The target was glutathione peroxidase from Agaricomycetes.

Target sequence: MSAKDLVEKAIGGHQIAIFSKSYCPYCKRAKQLLKDNYPDATSVIYELDEMGEGSDIQAYLLQKTGQRTVPNVFIGQEHIGGCDDTVKAHSTKAIAPLLK

Starting nanobody, numbered sequentially along the chain: QVQLVESGGGLVQAGDSLTLSCAASGRTSDIYYMGWFRQHPGKEREFVASIFWSDGSTYYADSVKGRFTISRDDVKNMVYLQMNSLKPEDTAVYYCAALLLLAVGKTSRARQYWGQGTQVTVSS

Structure prediction before any mutation:
Amino acid sequence: MSAKDLVEKAIGGHQIAIFSKSYCPYCKRAKQLLKDNYPDATSVIYELDEMGEGSDIQAYLLQKTGQRTVPNVFIGQEHIGGCDDTVKAHSTKAIAPLLK
Amino acid sequence: QVQLVESGGGLVQAGDSLTLSCAASGRTSDIYYMGWFRQHPGKEREFVASIFWSDGSTYYADSVKGRFTISRDDVKNMVYLQMNSLKPEDTAVYYCAALLLLAVGKTSRARQYWGQGTQVTVSS
């Protein structure tokens, strides 16, 4: 499965898709925020440091979104961004409408 | 946790065929896809072929399209790589891989597992 196919299936198949690294504190914060506040949303988490395709996925995400960093968060198939973007989207009540 | 066991590697001549097999055991109900990677001497692992578990969709690296075929037995949790028209450049250690989606409530976490590898050597 190509990096493109993995990314697009993750984004298209779940209300929340998080591309993450297991050791990253910003990734942990974004995951915890979304779990605590949107527990009924279907989600998938890809820990790129634990996957053989991790570097290829990150390169594809850069090409797709302009963002090379983790966490890289998608909600309702929309690119939200990193940890700060996710916190802002939550605090401005922008996330709940994307989960319909 | 999942264990993956490869078999079928060996020494062959250019133009020959080989079939690799991979048996998955353990928590196999969460398999999202299985596939094959290979590692040439001194290089990083590269993707070869994969099969998506839910619908059987197959994917191939450009270098093997038309020569290699991936297939599965989803009852036995087996994956097969039929390698035809082998070339010396196909010489590598071939690794079986499985990606699992491990669900806790509504959240799935992707986890990749690897076999120990099987050597394929293609002499000219």

Everything said here about structure and binding comes from computational prediction, not measurement.

The first step made K106N and A110L in CDR3 of the starting nanobody, which had no reliable placement on the target and thus no assignable contacts. The pair was predicted to diminish binding. The variant also lacked a defined position, leaving the cause unclear.

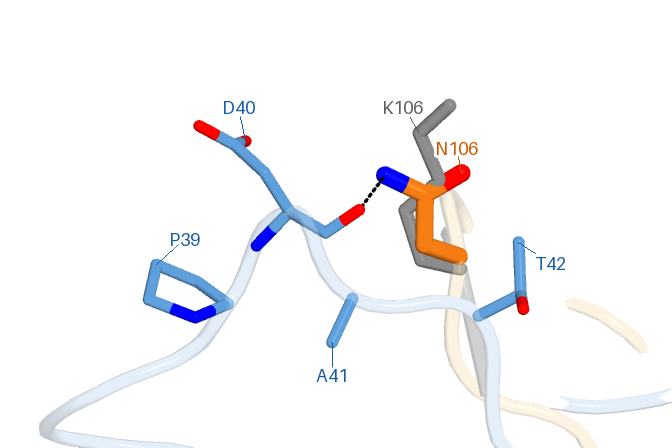
K106N near target P39 to T42, with the old side chain gray, the new one orange and target residues blue. Dashes in these pictures mark polar contacts in a single prediction; the discussion ignores those that don't recur across predictions.

The second step tried A110M alone, again with no known contacts for the alanine. This variant was predicted to bind more weakly than the start, and it offered no trustworthy interface to explain why.

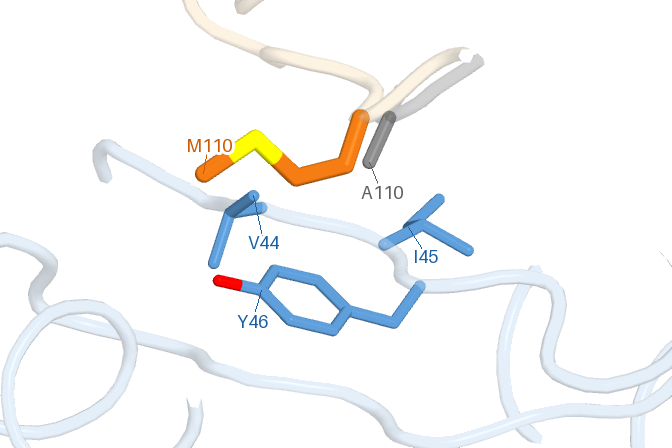
A110M near target V44, I45 and Y46.

Next came S108L and R109G, at CDR3 positions whose partners were likewise unknown. Together they were predicted to diminish binding. The placement stayed uncertain, and the start remained the running best.

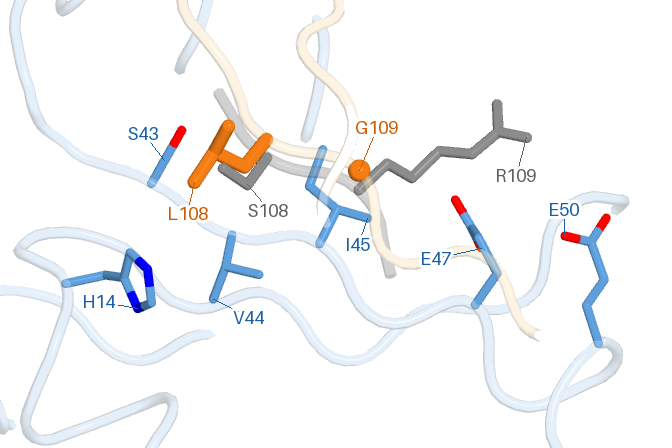
S108L and R109G near target H14, S43 to I45, E47 and E50.

The fourth step replaced the same unplaced serine through S108Y. The edit was predicted to boost binding and was carried forward. The nanobody now had a defined position, with Y108 lying against target H14 and V44 and forming backbone hydrogen bonds with target S43 and I45. The broad ring probably anchored CDR3 alongside this target strand.

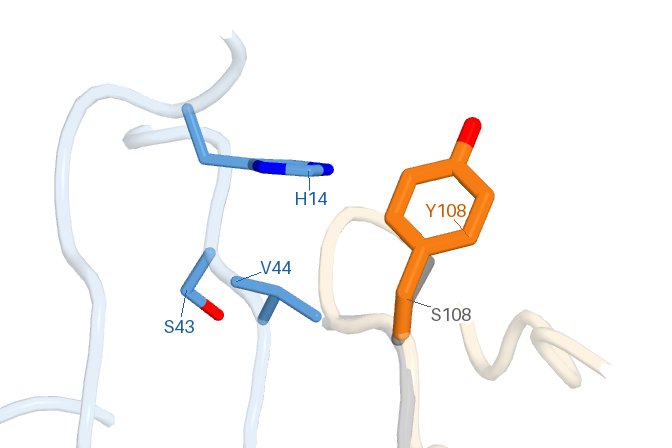
S108Y near target H14, S43 and V44.

Step five combined K106Q and Q112N in CDR3. K106 had rested against target D40 and T42 and paired with the S43 backbone, while Q112 had touched target M51 and hydrogen-bonded to E53 and the G52 backbone. The variant was predicted to bind far more weakly than the running best, and its placement became unreliable. Losing a positive charge near D40, or shortening the reach toward E53, could each have contributed.

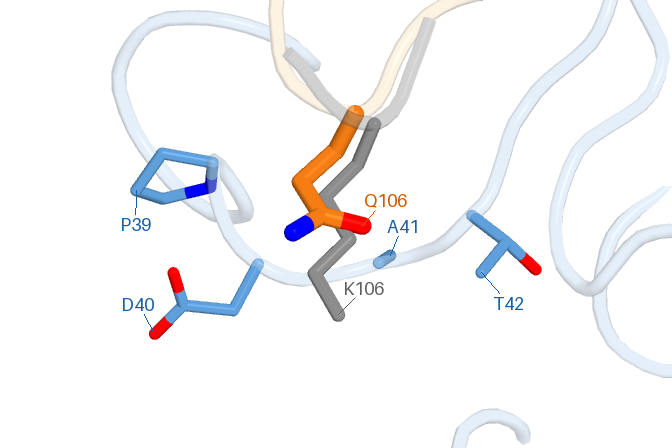
K106Q near target P39 to T42.

In step six, Y108N removed the ring that had met target H14 and V44. This was predicted to diminish binding sharply, and no dependable interface remained. Asparagine could in principle make the same backbone bonds, so the pairing apparently needed the ring's support.

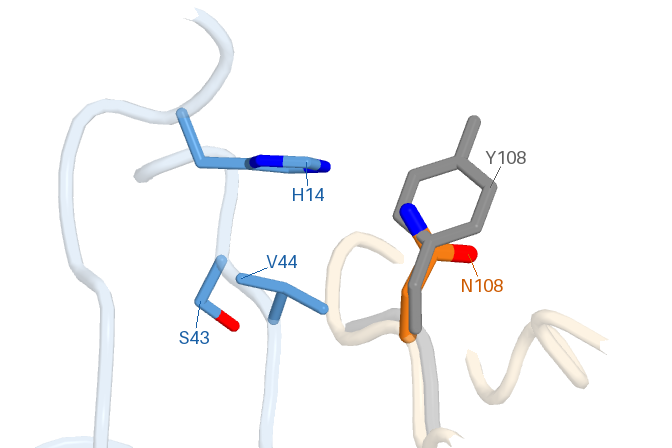
Y108N near target H14, S43 and V44.

Step seven made A110V, where alanine had contacted target Y46 and bonded backbone to backbone with I45. The variant was predicted to bind much more weakly and lost its defined position. The branched valine may have crowded the paired backbones, consistent with the earlier results for bulkier leucine and methionine.

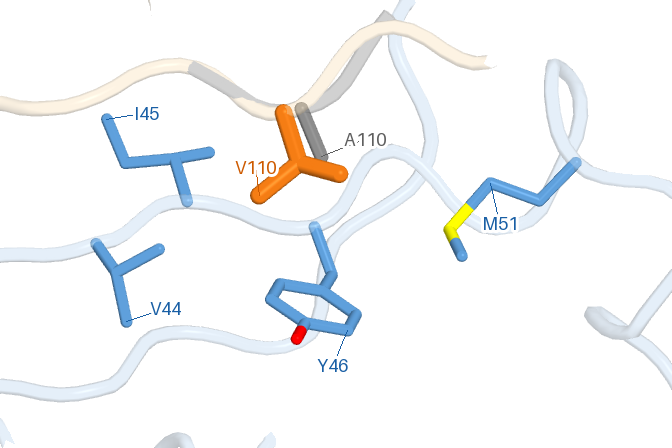
A110V near target V44 to Y46 and M51.

The eighth step, R111K, changed a CDR3 arginine with no persistent target contact. The resulting design was predicted to bind more tightly and became the running best. K111 only grazed target E50, a contact too faint to explain the gain.

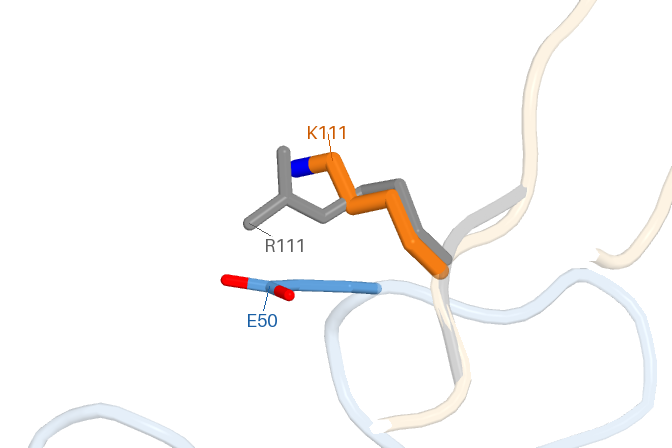
R111K near target E50.

Step nine paired Y33R in CDR1 with T107L in CDR3. Y33 had leaned on target M1 and L6 and hydrogen-bonded to E53; T107 had hydrogen-bonded to target S43 and touched I45. The edits were predicted to diminish binding greatly, leaving no credible placement. A charge beside nonpolar residues or a bulkier group beside the strand might have been responsible.

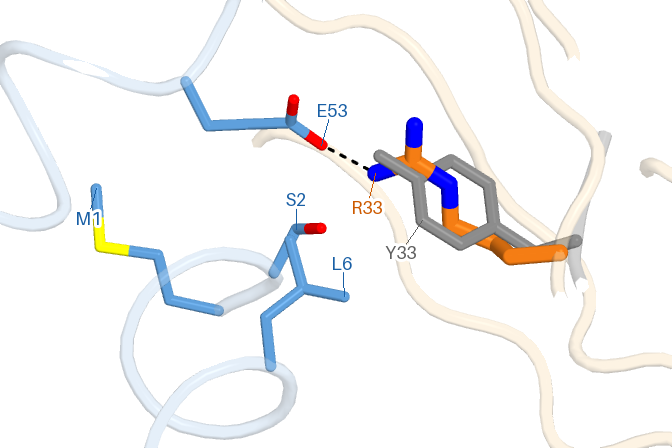
Y33R near target M1, S2, L6 and E53.

Step ten introduced S50M in CDR2 and Y108L. S50 had hydrogen-bonded to the backbone of target M1, and Y108 had covered target H14 and V44. The variant was predicted to bind far more weakly and could not be placed reliably. Leucine may have been a poor substitute for the flat ring, although the loss of the serine hydroxyl confounded that reading.

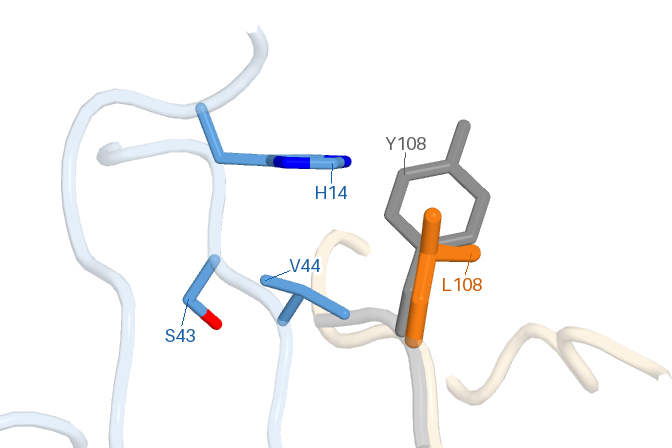
Y108L near target H14, S43 and V44.

Step eleven combined Y59F, L101A and Y108S. Y59 in CDR2 had contacted target M1 and S2, L101 in CDR3 had brushed target V44 and Y46, and Y108 had lain against H14 and V44. The set was predicted to diminish binding severely. The placement was again lost, plausibly because position 108 had reverted to serine, though that edit was not isolated here.

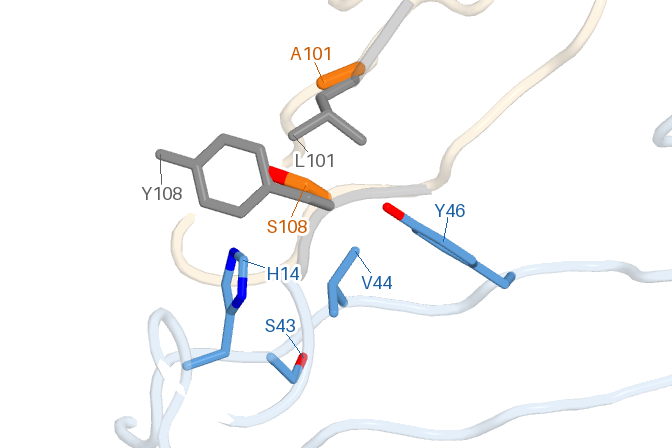
Y108S and L101A near target H14, S43, V44 and Y46.

The twelfth step made S50Q, K106R and Q112I, at residues that had engaged target M1, the D40 to S43 stretch and M51 to E53, respectively. This design was predicted to bind much more weakly and had no settled position. Arginine preserved the charge, but isoleucine could not reproduce the glutamine's hydrogen bonds, and the larger residue at 50 may have crowded the target's N-terminus.

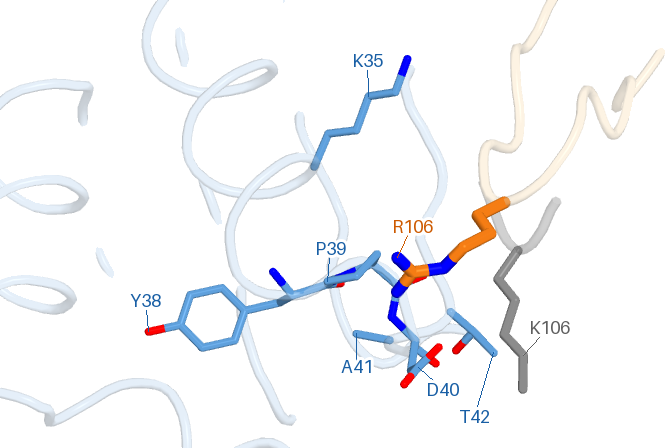
K106R, with the variant laid onto the earlier design's pose, near target K35 and Y38 to T42.

Step thirteen tested F52W in CDR2 with L101Y. F52 had rested against target M1 and K9, and L101 had only skimmed target V44 and Y46. Predicted binding was essentially unchanged, and neither edit was kept. W52 retained the same partners, while Y101 lay against target H14, V44 and Y46 and hydrogen-bonded to Y46. The added contacts brought no evident net benefit.

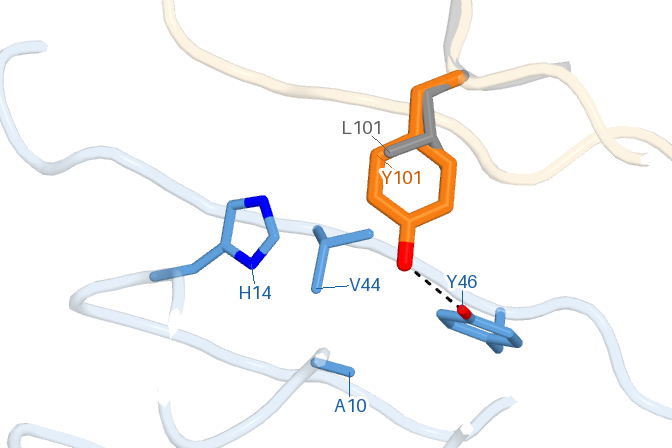
L101Y near target A10, H14, V44 and Y46.

Step fourteen made D55E in CDR2 with A103Q and R109Y in CDR3. D55 and A103 had no lasting contacts, whereas R109 had formed salt bridges with target E47 and E50 while sitting near the like-charged K31. The combination was predicted to boost binding substantially and became the running best. Y109 lay against target I45, E55 lightly met target K9, and Q103 made no steady contact. Binder T107 traded its hydrogen bond to S43 for simple contact. Relieving repulsion and covering I45 may have outweighed the lost salt bridges, but no single edit could be credited.

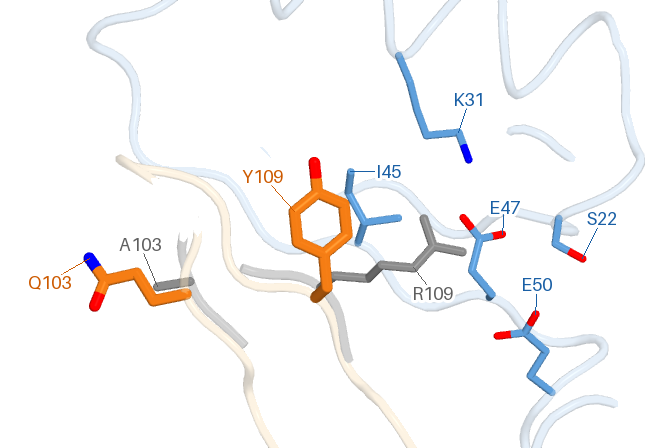
R109Y and A103Q near target S22, K31, I45, E47 and E50.

Step fifteen combined F52W, K106Y and T107R. F52 had touched target M1 and K9, K106 the D40 to S43 stretch, and T107 both S43 and I45. The variant was predicted to bind more weakly. W52 and Y106 kept those partners, while R107 contacted target K35 and I45 and hydrogen-bonded to S43 and the K31 backbone. Binder Q112 lost its contact with M51. Placing a positive charge near target lysines may have been unfavorable.

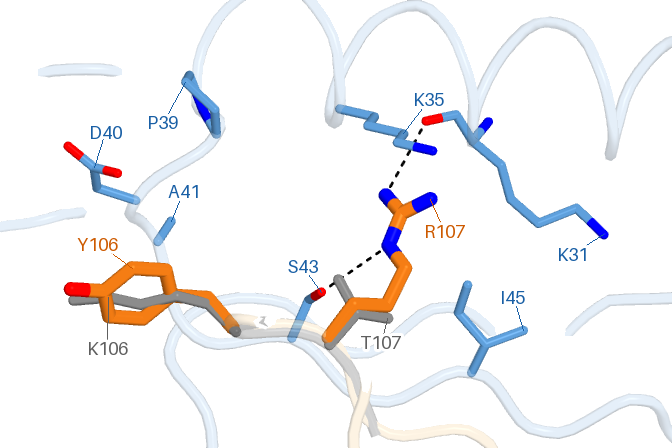
K106Y and T107R near target K31, K35, P39 to A41, S43 and I45.

In step sixteen, Y33F and Y109M replaced tyrosines that had contacted target M1, L6 and E53, and target I45, respectively. The pair was predicted to diminish binding. F33 shifted to target K9 and lacked the E53 hydrogen bond, M109 still met I45, and binder T107 regained its hydrogen bond to S43. The shifted ring or methionine's narrower surface could have accounted for the decline.

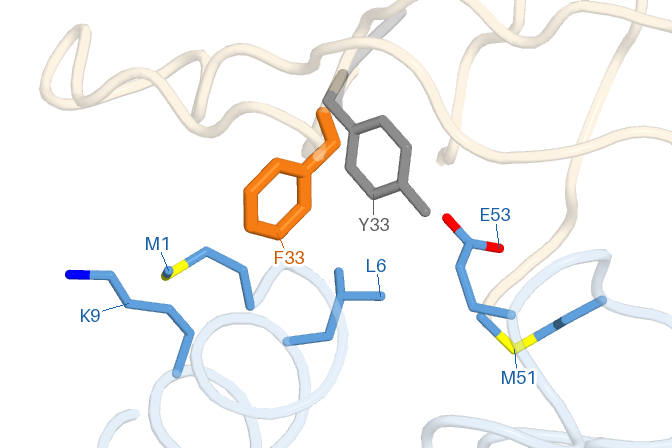
Y33F near target M1, L6, K9, M51 and E53.

Step seventeen made Y33T and S54R. Y33 had touched target M1 and L6 and hydrogen-bonded to E53, while S54 in CDR2 had no stable partner. The design was predicted to bind far more tightly, and both edits were kept. T33 only grazed L6, and R54 made no steady contact. Binder framework residue F47 now met target S2 and E53, while Q112 lost its hydrogen bond to E53. The smaller residue at 33 may have let the framework settle closer, though a contribution from R54 could not be excluded.

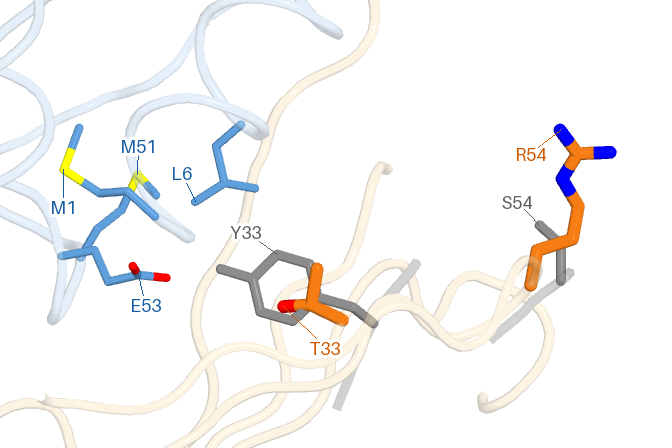
Y33T and S54R near target M1, L6, M51 and E53.

This design was the overall best, carrying Y33T, S54R, D55E, A103Q, S108Y, R109Y and R111K. It had a confidently modelled interface and was predicted to bind far more tightly than the start.

Final sequence: QVQLVESGGGLVQAGDSLTLSCAASGRTSDIYTMGWFRQHPGKEREFVASIFWREGSTYYADSVKGRFTISRDDVKNMVYLQMNSLKPEDTAVYYCAALLLLQVGKTYYAKQYWGQGTQVTVSS

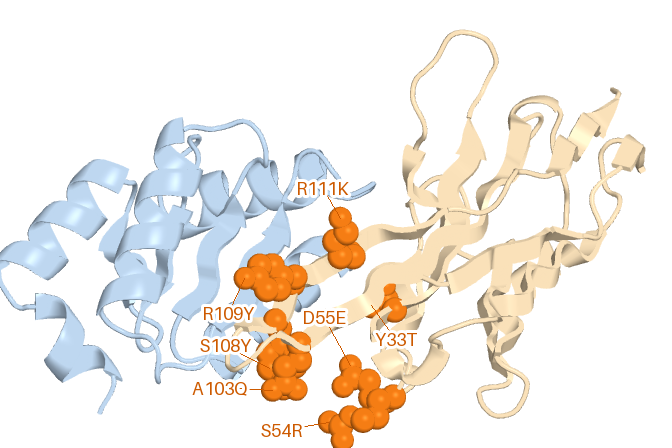
The final complex, with the target pale blue, the binder pale orange and side chains differing from the start as orange spheres.

The predictions favored a binder that ran CDR3 along target S43 to I45, pairing backbones through positions 106, 108 and 110. Tyrosine at 108, against target H14 and V44, and small alanine at 110 had the clearest support. The best design also had lysine at 106 beside target D40, threonine at 107, tyrosine at 109 over I45, and lysine at 111.

On the target's N-terminal helix, binder Y32, F52 and Y59 supplied aromatic contacts, S50 and Y59 hydrogen-bonded to target S2 and D5, respectively, and E55 formed a salt bridge with K9. Binder F37, F47, L99, Q112 and W114 covered target M51 to E53. The predictions argued against removing the ring at 108 or enlarging 110. More tentatively, since the evidence came from combined edits, they favored a small residue at 33 and disfavored enlarging 50, replacing Q112 or placing arginine at 107 or 109, near target K31.